# A minibinder against a Mesorhizobium phosphoribosyltransferase domain

An arginine stood out at this site, a long, charged side chain at the head of a strand that ran on through four valines. It belonged to our target, a phosphoribosyltransferase domain-containing protein from Mesorhizobium sp. Every structure and binding outcome here was computed, not measured.

The target sequence: MLISHGSHIRGISSCKKGDALVQRIPSITSKGEQRLLLDRRAIPLLAGKRVVVVDDVVASGSSLKGSVELVRNAGAEVVGIGVIFTEARDWQETLGPDRALIHSLAHIPQFTPGKDGWKPIPETFL

The starting binder, 65 residues long: GVLLIVMKDNKFYLAFMLEDGRIVEYKEVTEKEIEEAIIWFAENSESGKKPPSREKIEEYVESLN

Folding the sequences together gives this model.
């Protein structure tokens, strides 16, 4: 986002709350405060539905947390989060109670260079 | 973005939600198509850091028709 204009957001914010056409940016409102509001057309697709959110890997968990929040804000019930791998452990704190929704096929630690190749970092195993 | 599996009335719908909350595609699918879509999504996420581009998503969903 945004180009350097704080008020660049002004042009976008002329359509508020009921219009989630805002495509963007750093965080804020809910909404009205976030530029990452749902597209208005998405609400009828999700409202009242049960949804599984799918990604390939979860590591920090920040992107998934945001996605789950958006899906819930549209009126859906998130009944699961499917990933191929969990990586390290940071996602557990980031997702909080929602970590219980994670279903994965495998877990990988983080790695650091060693003398003869890569070494796993023990604290990042589950 | 993320792939969404949306369920109502014993039917499944596949949707792709961009990071800004826009849903690019929304289509009723079978369970087999869900499995295939998950595999496609995993193969087309760039280097484990980026989801597939909007253009790739649109091409993929169009191929399901």
């Amino acid at each position: 986002m945004l180009i350097s204009h704080g008020s660049h957001i002004r042009g976008i914010s002329s359509c508020k709350k009921g219009d989630a056409l805002v495509q963007r940016i750093p965080s804020i409102t809910s909404k009205g405060e976030q530029r990452l509001l749902l597209d208005r057309r998405a609400i009828p697709l999700l409202a009242g539905k049960r949804v599984v959110v799918v990604d390939d890997v979860v590591a920090s968990g920040s992107s998934l947390k945001g996605s789950v929040e958006l899906v819930r804000n549209a009126g859906a019930e998130v009944v699961g989060i499917g990933v191929i791998f969990t990586e390290a452990r940071d996602w557990q704190e980031t997702l909080g109670p929602d970590r219980a929704l994670i279903h994965s096929l495998a877990h990988i630690p983080q790695f650091t260079p060693g003398k003869d190749g890569w070494k796993p970092i023990p604290e990042t195993f589950l | 973005g993320v792939l969404l599996i949306v369920m109502k009335d014993n039917k499944f719908y596949l949707a792709f939600m961009l990071e800004d909350g826009r849903i690019v595609e929304y289509k009723e699918v079978t369970e087999k198509e869900i499995e295939e879509a998950i595999i496609w999504f995993a193969e087309n996420s760039e280097s484990g850091k980026k989801p597939p581009s909007r253009e790739k998503i649109e091409e993929y969903v169009e191929s399901l028709n």

The binder's first strand paired with target Arg50, Val52 and Val54 through backbone hydrogen bonds. Its other strands lay against neighbouring target helices, and its first helix reached target Asp55, Asp56 and Ile84. All mutations were in the binder, and each variant was built on the running best and compared with it.

1. We began with leucine in place of Val2, tryptophan in place of Leu4, tyrosine in place of Met7 and phenylalanine in place of Gly21. The first three positions lined the target strand, while Gly21 made only glancing contact. With these mutations, predicted engagement was severely impaired. No reliable pose emerged, perhaps because the added bulk crowded the paired strands.

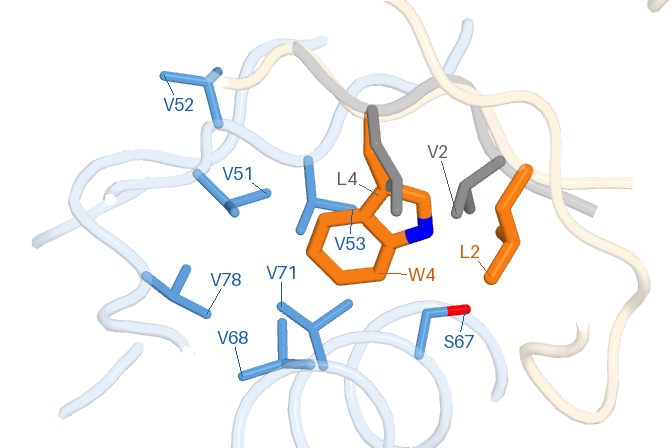
Tryptophan in place of Leu4 and leucine in place of Val2, overlaid on the earlier pose near target Val51, Val53 and Ser67, with old side chains gray, new ones orange and target residues blue. Throughout, dashed lines are the polar contacts of just the one model drawn; the text follows the consensus of the predictions, so the two can differ.

2. Next came valine in place of both Leu4 and Ile23. Leu4 had nestled among target Leu46, Val51, Val53 and Val71, and Ile23 against target Ala42, Leu45 and Leu46. Predicted binding dropped sharply, leaving no dependable pose. The shorter side chains may have underfilled this hydrophobic patch.

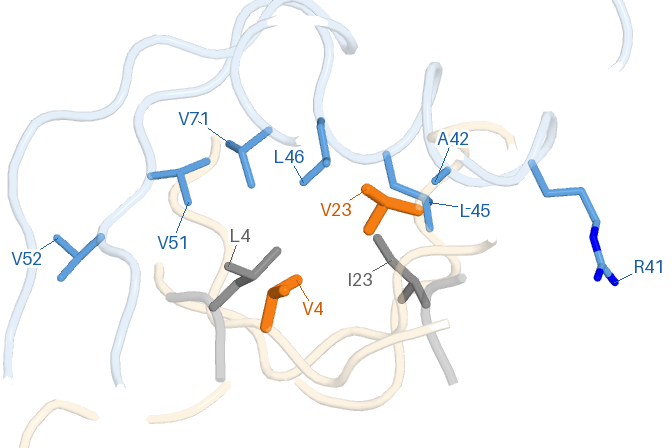
Valine in place of Leu4 and Ile23, overlaid near target Leu45, Leu46 and Val51.

3. This variant put phenylalanine in place of Gly21, which grazed target Leu70, and methionine in place of Phe41, which rested on target Asp55. The mutations compromised predicted affinity. Phe21 settled on target Leu70 and Met41 on target Val54 and Asp55, but the binder shifted and its Met17 left target Val71, possibly outweighing those gains.

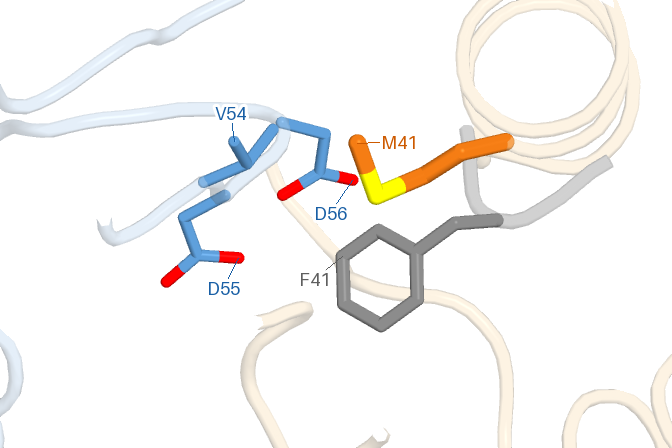
Methionine in place of Phe41, near target Val54, Asp55 and Asp56.

4. Then came proline in place of Glu19, leucine in place of Arg22, glutamine in place of Ile23 and glutamate in place of binder Ala42. The originals lay by target Leu70, Asp39, Leu46 and Ile84, respectively. Binding was expected to be much weaker, and the binder could not be placed with confidence. Proline in a strand and polar groups on greasy surfaces were both plausible causes.

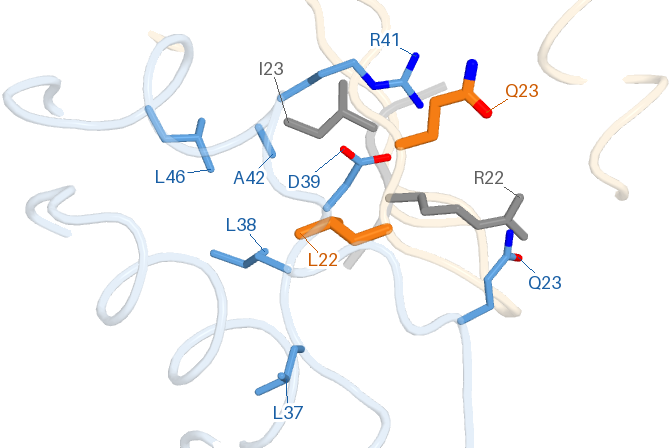
Leucine in place of Arg22 and glutamine in place of Ile23, overlaid near target Asp39, Ala42 and Leu46.

5. The binder took methionine in place of Leu3, which touched target Val54, and glutamate in place of Met7, which touched target Arg50 and Val51. Predicted engagement was enhanced, making this the running best. The pose shifted with both backbone pairings intact, and Glu7 formed a salt bridge with target Arg50. That charge match probably helped, though Met3 may have contributed.

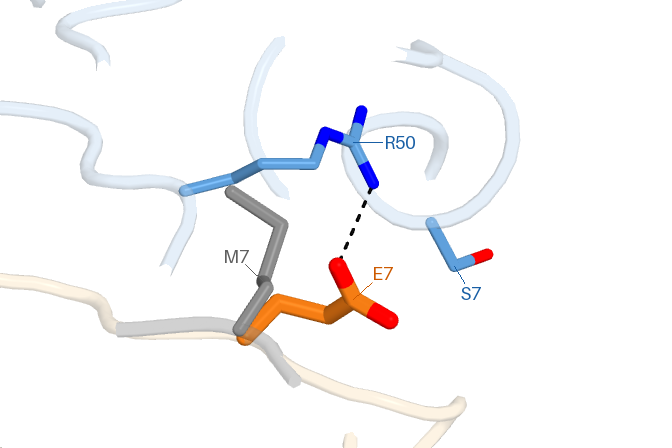
Glutamate in place of Met7 near target Arg50, with the old binder overlaid on the new pose.

6. In the helices came leucine in place of Glu46, which brushed target Asp56, and phenylalanine in place of Tyr60, which had no lasting contact. Predicted binding rose, and both mutations were carried forward. The binder shifted, its Leu46 meeting target Ile84 and Phe85 while Phe60 stayed clear. Trading an acid near another acid for hydrophobic packing seemed the likelier explanation.

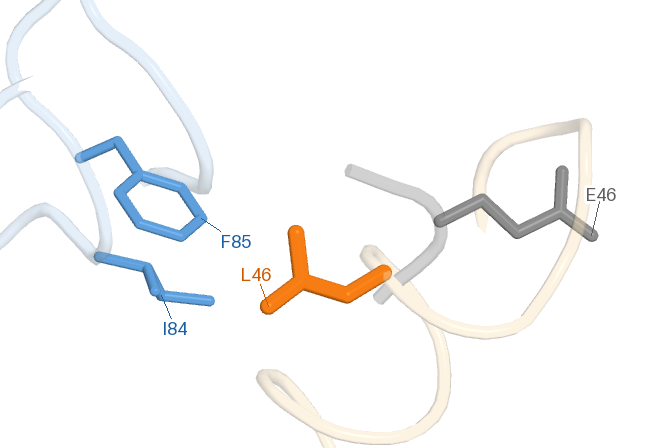
Leucine in place of Glu46, near target Ile84 and Phe85.

7. This variant had tryptophan in place of both Leu4 and Asp20, aspartate in place of Val6 and asparagine in place of Arg22. Leu4 and Val6 had shared target Leu46 and Val51, while Asp20 and Arg22 skimmed target Leu37 and Asp39. Computed affinity was badly compromised, with no convincing pose. Bulk and charge on the hydrophobic patch were likely culprits.

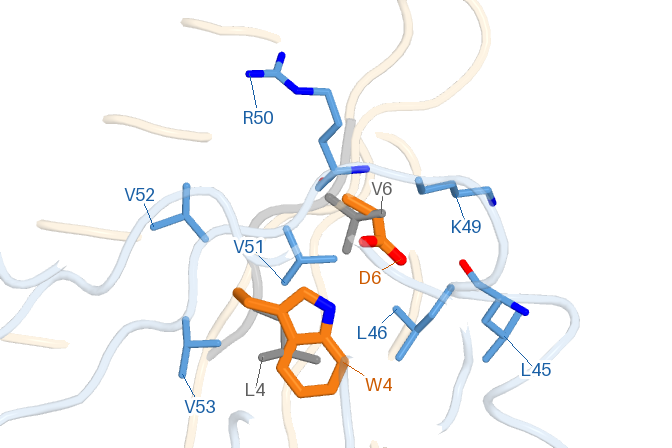
Tryptophan in place of Leu4 and aspartate in place of Val6, overlaid near target Leu46, Lys49 and Val51.

8. Next were threonine in place of Glu7, histidine in place of Met17, glutamate in place of Arg22 and tryptophan in place of Tyr26. The originals lay by target Arg50, Val71, Asp39 and Leu45, respectively. Adding these made predicted binding weaker. The binder moved, bringing Trp26 onto target Ile9, Leu45 and Leu46, and His17 bonded to the backbone of target Leu37. Those gains apparently failed to offset losing the salt bridge to target Arg50 and the packing of Met17.

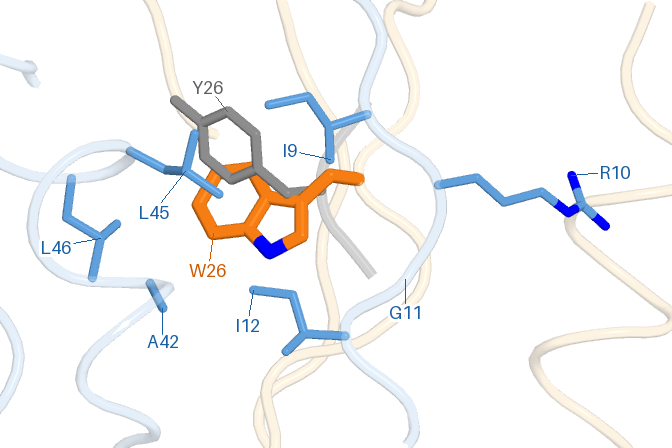
Tryptophan in place of Tyr26, near target Ile9, Leu45 and Leu46.

9. The first strand received asparagine in place of Leu4, on the hydrophobic patch, and proline in place of Lys8, which contacted target Gly48 and Lys49. Modelled engagement was greatly impaired, and the pose became uncertain. An amide probably suited the patch poorly, and proline may have distorted the strand.

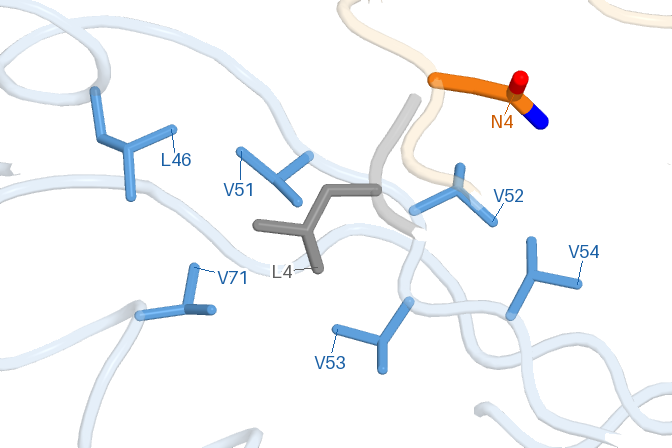
Asparagine in place of Leu4, overlaid near target Leu46, Val51 and Val71.

10. Here we had arginine in place of Val2, lysine in place of Met3, asparagine in place of Tyr26 and tyrosine in place of Arg54. The first three had touched target Val53, Val54 and Leu45, respectively, while Arg54 had no regular partner. Predicted binding dropped steeply, without a trustworthy pose. Long, charged side chains beside the target's valines may have been costly.

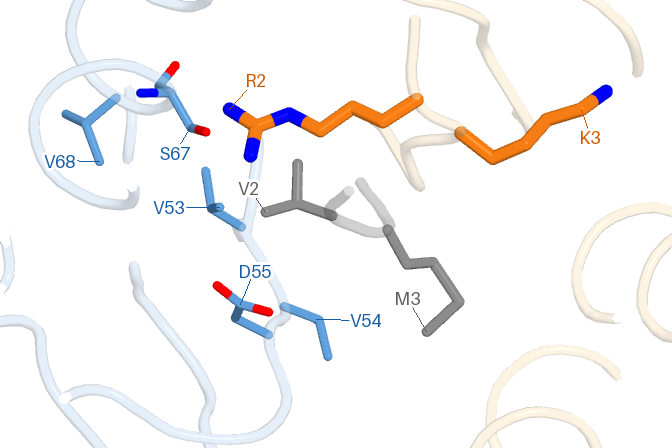
Arginine in place of Val2 and lysine in place of Met3, overlaid near target Val53, Val54 and Asp55.

11. This variant carried tryptophan in place of Glu19, phenylalanine in place of Gly21, aspartate in place of Arg22 and glycine in place of Glu58. None of the originals had more than grazed the target. The mutations left predicted affinity about level, and the running best stood. Phe21 again met target Leu70, but lost packing on target Leu45 and Leu46 may have cancelled any benefit.

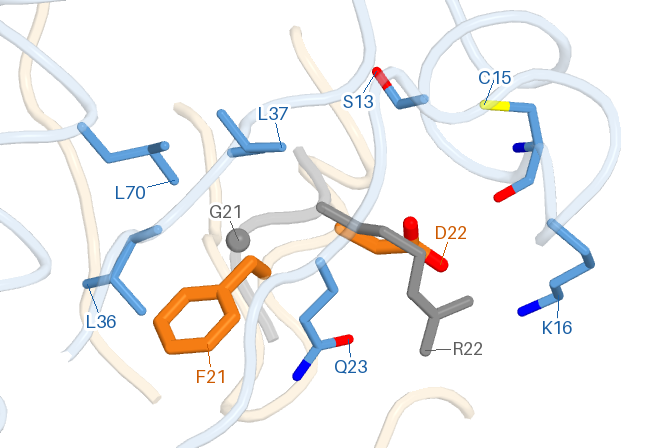
Phenylalanine in place of Gly21 and aspartate in place of Arg22, near target Leu37 and Leu70.

12. Then came serine in place of Leu4, on the hydrophobic patch, and leucine in place of Glu7, the partner of target Arg50. Binding was expected to be far weaker. No clear pose remained, presumably because serine could not fill the patch and leucine could not form a salt bridge.

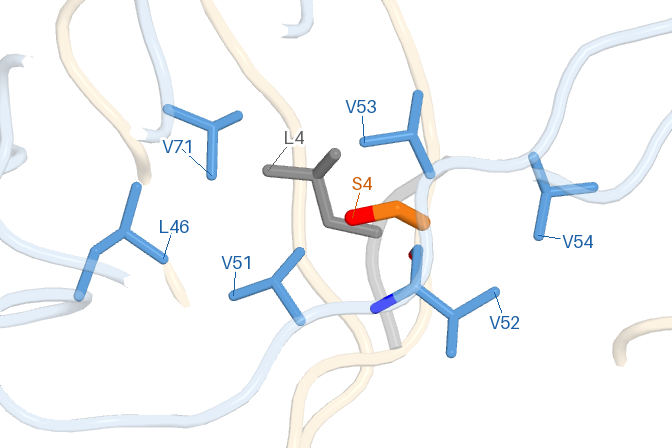
Serine in place of Leu4, overlaid near target Leu46, Val51 and Val53.

13. The binder took glutamine in place of Met3 and leucine in place of Phe41, both of which had leaned on target Val54. Predicted engagement was heavily impaired, with no secure placement. Poorer hydrophobic cover for that valine was one possible reason.

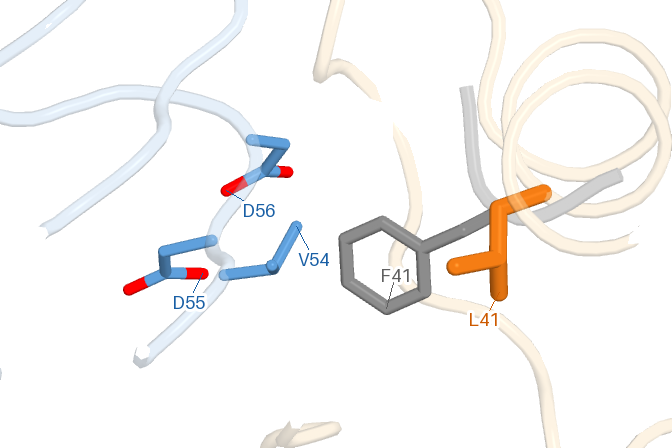
Leucine in place of Phe41, overlaid near target Val54, Asp55 and Asp56.

14. Next was glutamine in place of Val2, which touched target Val53, Asp55 and Ser67, with isoleucine in place of Ser45, which touched target Asp56. Predicted binding dropped a long way. Gln2 hydrogen-bonded to target Asp55, Ser63 and Ser67, and Ile45 kept the old contact, but Val6 left target Leu46 and Met17 left target Leu70. The contacts did not readily explain so large a fall.

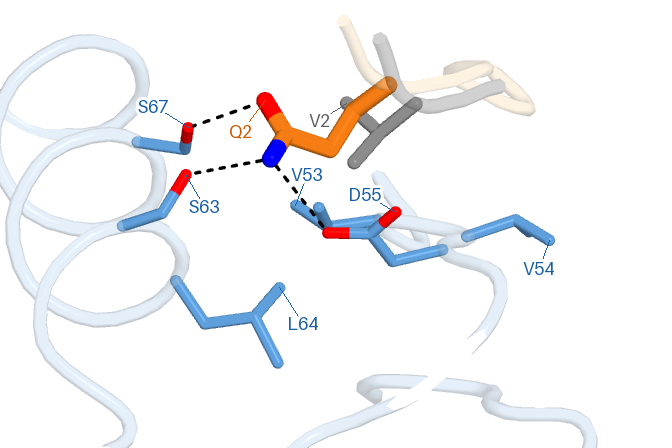
Glutamine in place of Val2, near target Asp55, Ser63 and Ser67.

15. This variant put proline in place of Met3, paired with target Val54, and histidine in place of Tyr26, hydrogen-bonded to target Leu45 and Lys49. The mutations severely compromised computed affinity, and no credible pose appeared. Proline, lacking a backbone NH, may have weakened the strand pairing, and histidine may have fallen short of tyrosine's partners.

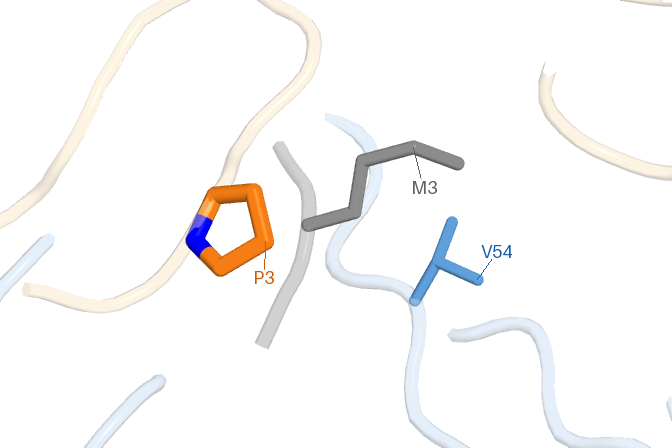
Proline in place of Met3, overlaid near target Val54.

16. Then came asparagine in place of Val2, aspartate in place of Lys8, glutamine in place of Asp20 and glutamate in place of Asn44. The first three lay by target Asp55, Lys49 and Leu37, respectively, while Asn44 had no stable contact. Adding these made predicted binding tighter, giving a new running best. Asn2 hydrogen-bonded to target Asp55, Ser67 and the Val54 backbone. Asp8 sat against the positive target Lys49, and Gln20 rested on target Leu37 while pairing backbones with target Asp39. Any of these might have helped.

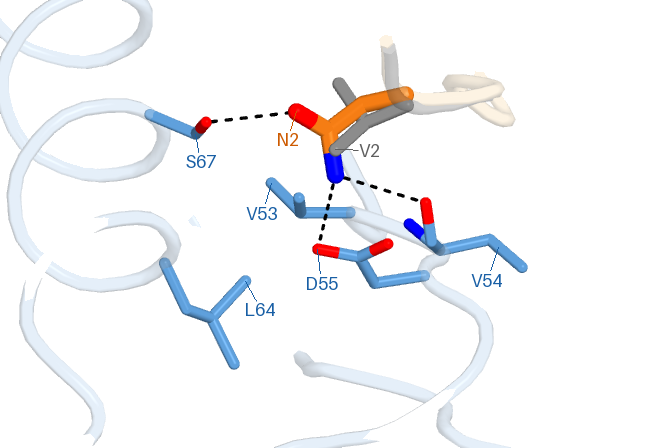
Asparagine in place of Val2, near target Val54, Asp55 and Ser67.

17. The binder took methionine in place of Asn2, proline in place of both Met3 and Lys50, and asparagine in place of Gln20. Asn2 and Met3 had bonded to target Val54 and Gln20 to target Asp39, while Lys50 brushed target Asp56. Predicted engagement was greatly impaired. Pro3 kept a backbone bond, but the hydrogen bonds at positions 2 and 20 vanished and Leu4 left target Leu46, which probably contributed.

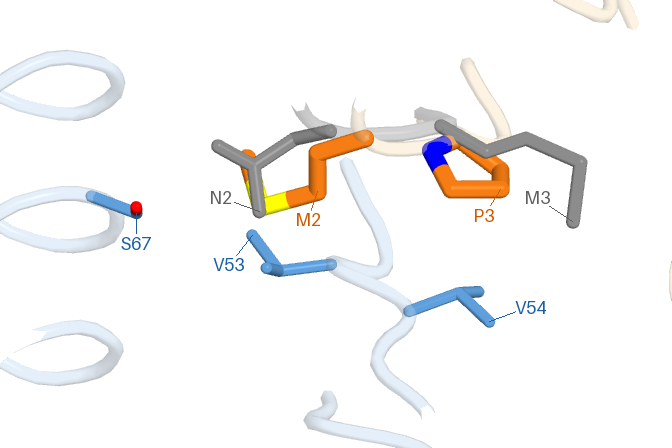
Methionine in place of Asn2 and proline in place of Met3 near target Val53, Val54 and Ser67, with the old binder overlaid on the new pose.

The overall best was variant 16, predicted to bind far better than the start, with a confidently modelled interface. It had acquired Asn2, Met3, Glu7, Asp8, Gln20, Glu44, Leu46 and Phe60.

Its sequence: GNMLIVEDDNKFYLAFMLEQGRIVEYKEVTEKEIEEAIIWFAEESLSGKKPPSREKIEEFVESLN

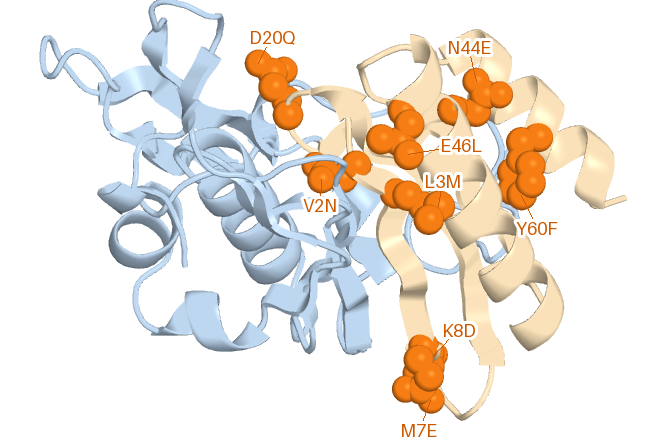
The final complex, with the target pale blue, the binder pale orange and side chains that differ from the start as orange spheres.

So what did this target want? The predictions favored a binder strand paired through positions 3, 5 and 7, hydrophobic in the middle and polar at the ends. In the middle, Leu4 filled the hydrophobic patch, supported by Met17, Ile23 and Tyr26, while Met3, Ile5 and Phe41 covered target Val54. At the ends, a short amide at position 2 met target Asp55 and Ser67, and acids at 7 and 8 faced target Arg50 and Lys49. Farther out, the favored design set glutamine at 20 against target Leu37 and leucine at 46 against target Ile84.

The predictions went against variants that resized Leu4 or made it polar, put proline or a polar residue at position 3, or replaced Ile23, Tyr26 or Phe41. Because mutations always came in groups, each of these preferences remained an inference.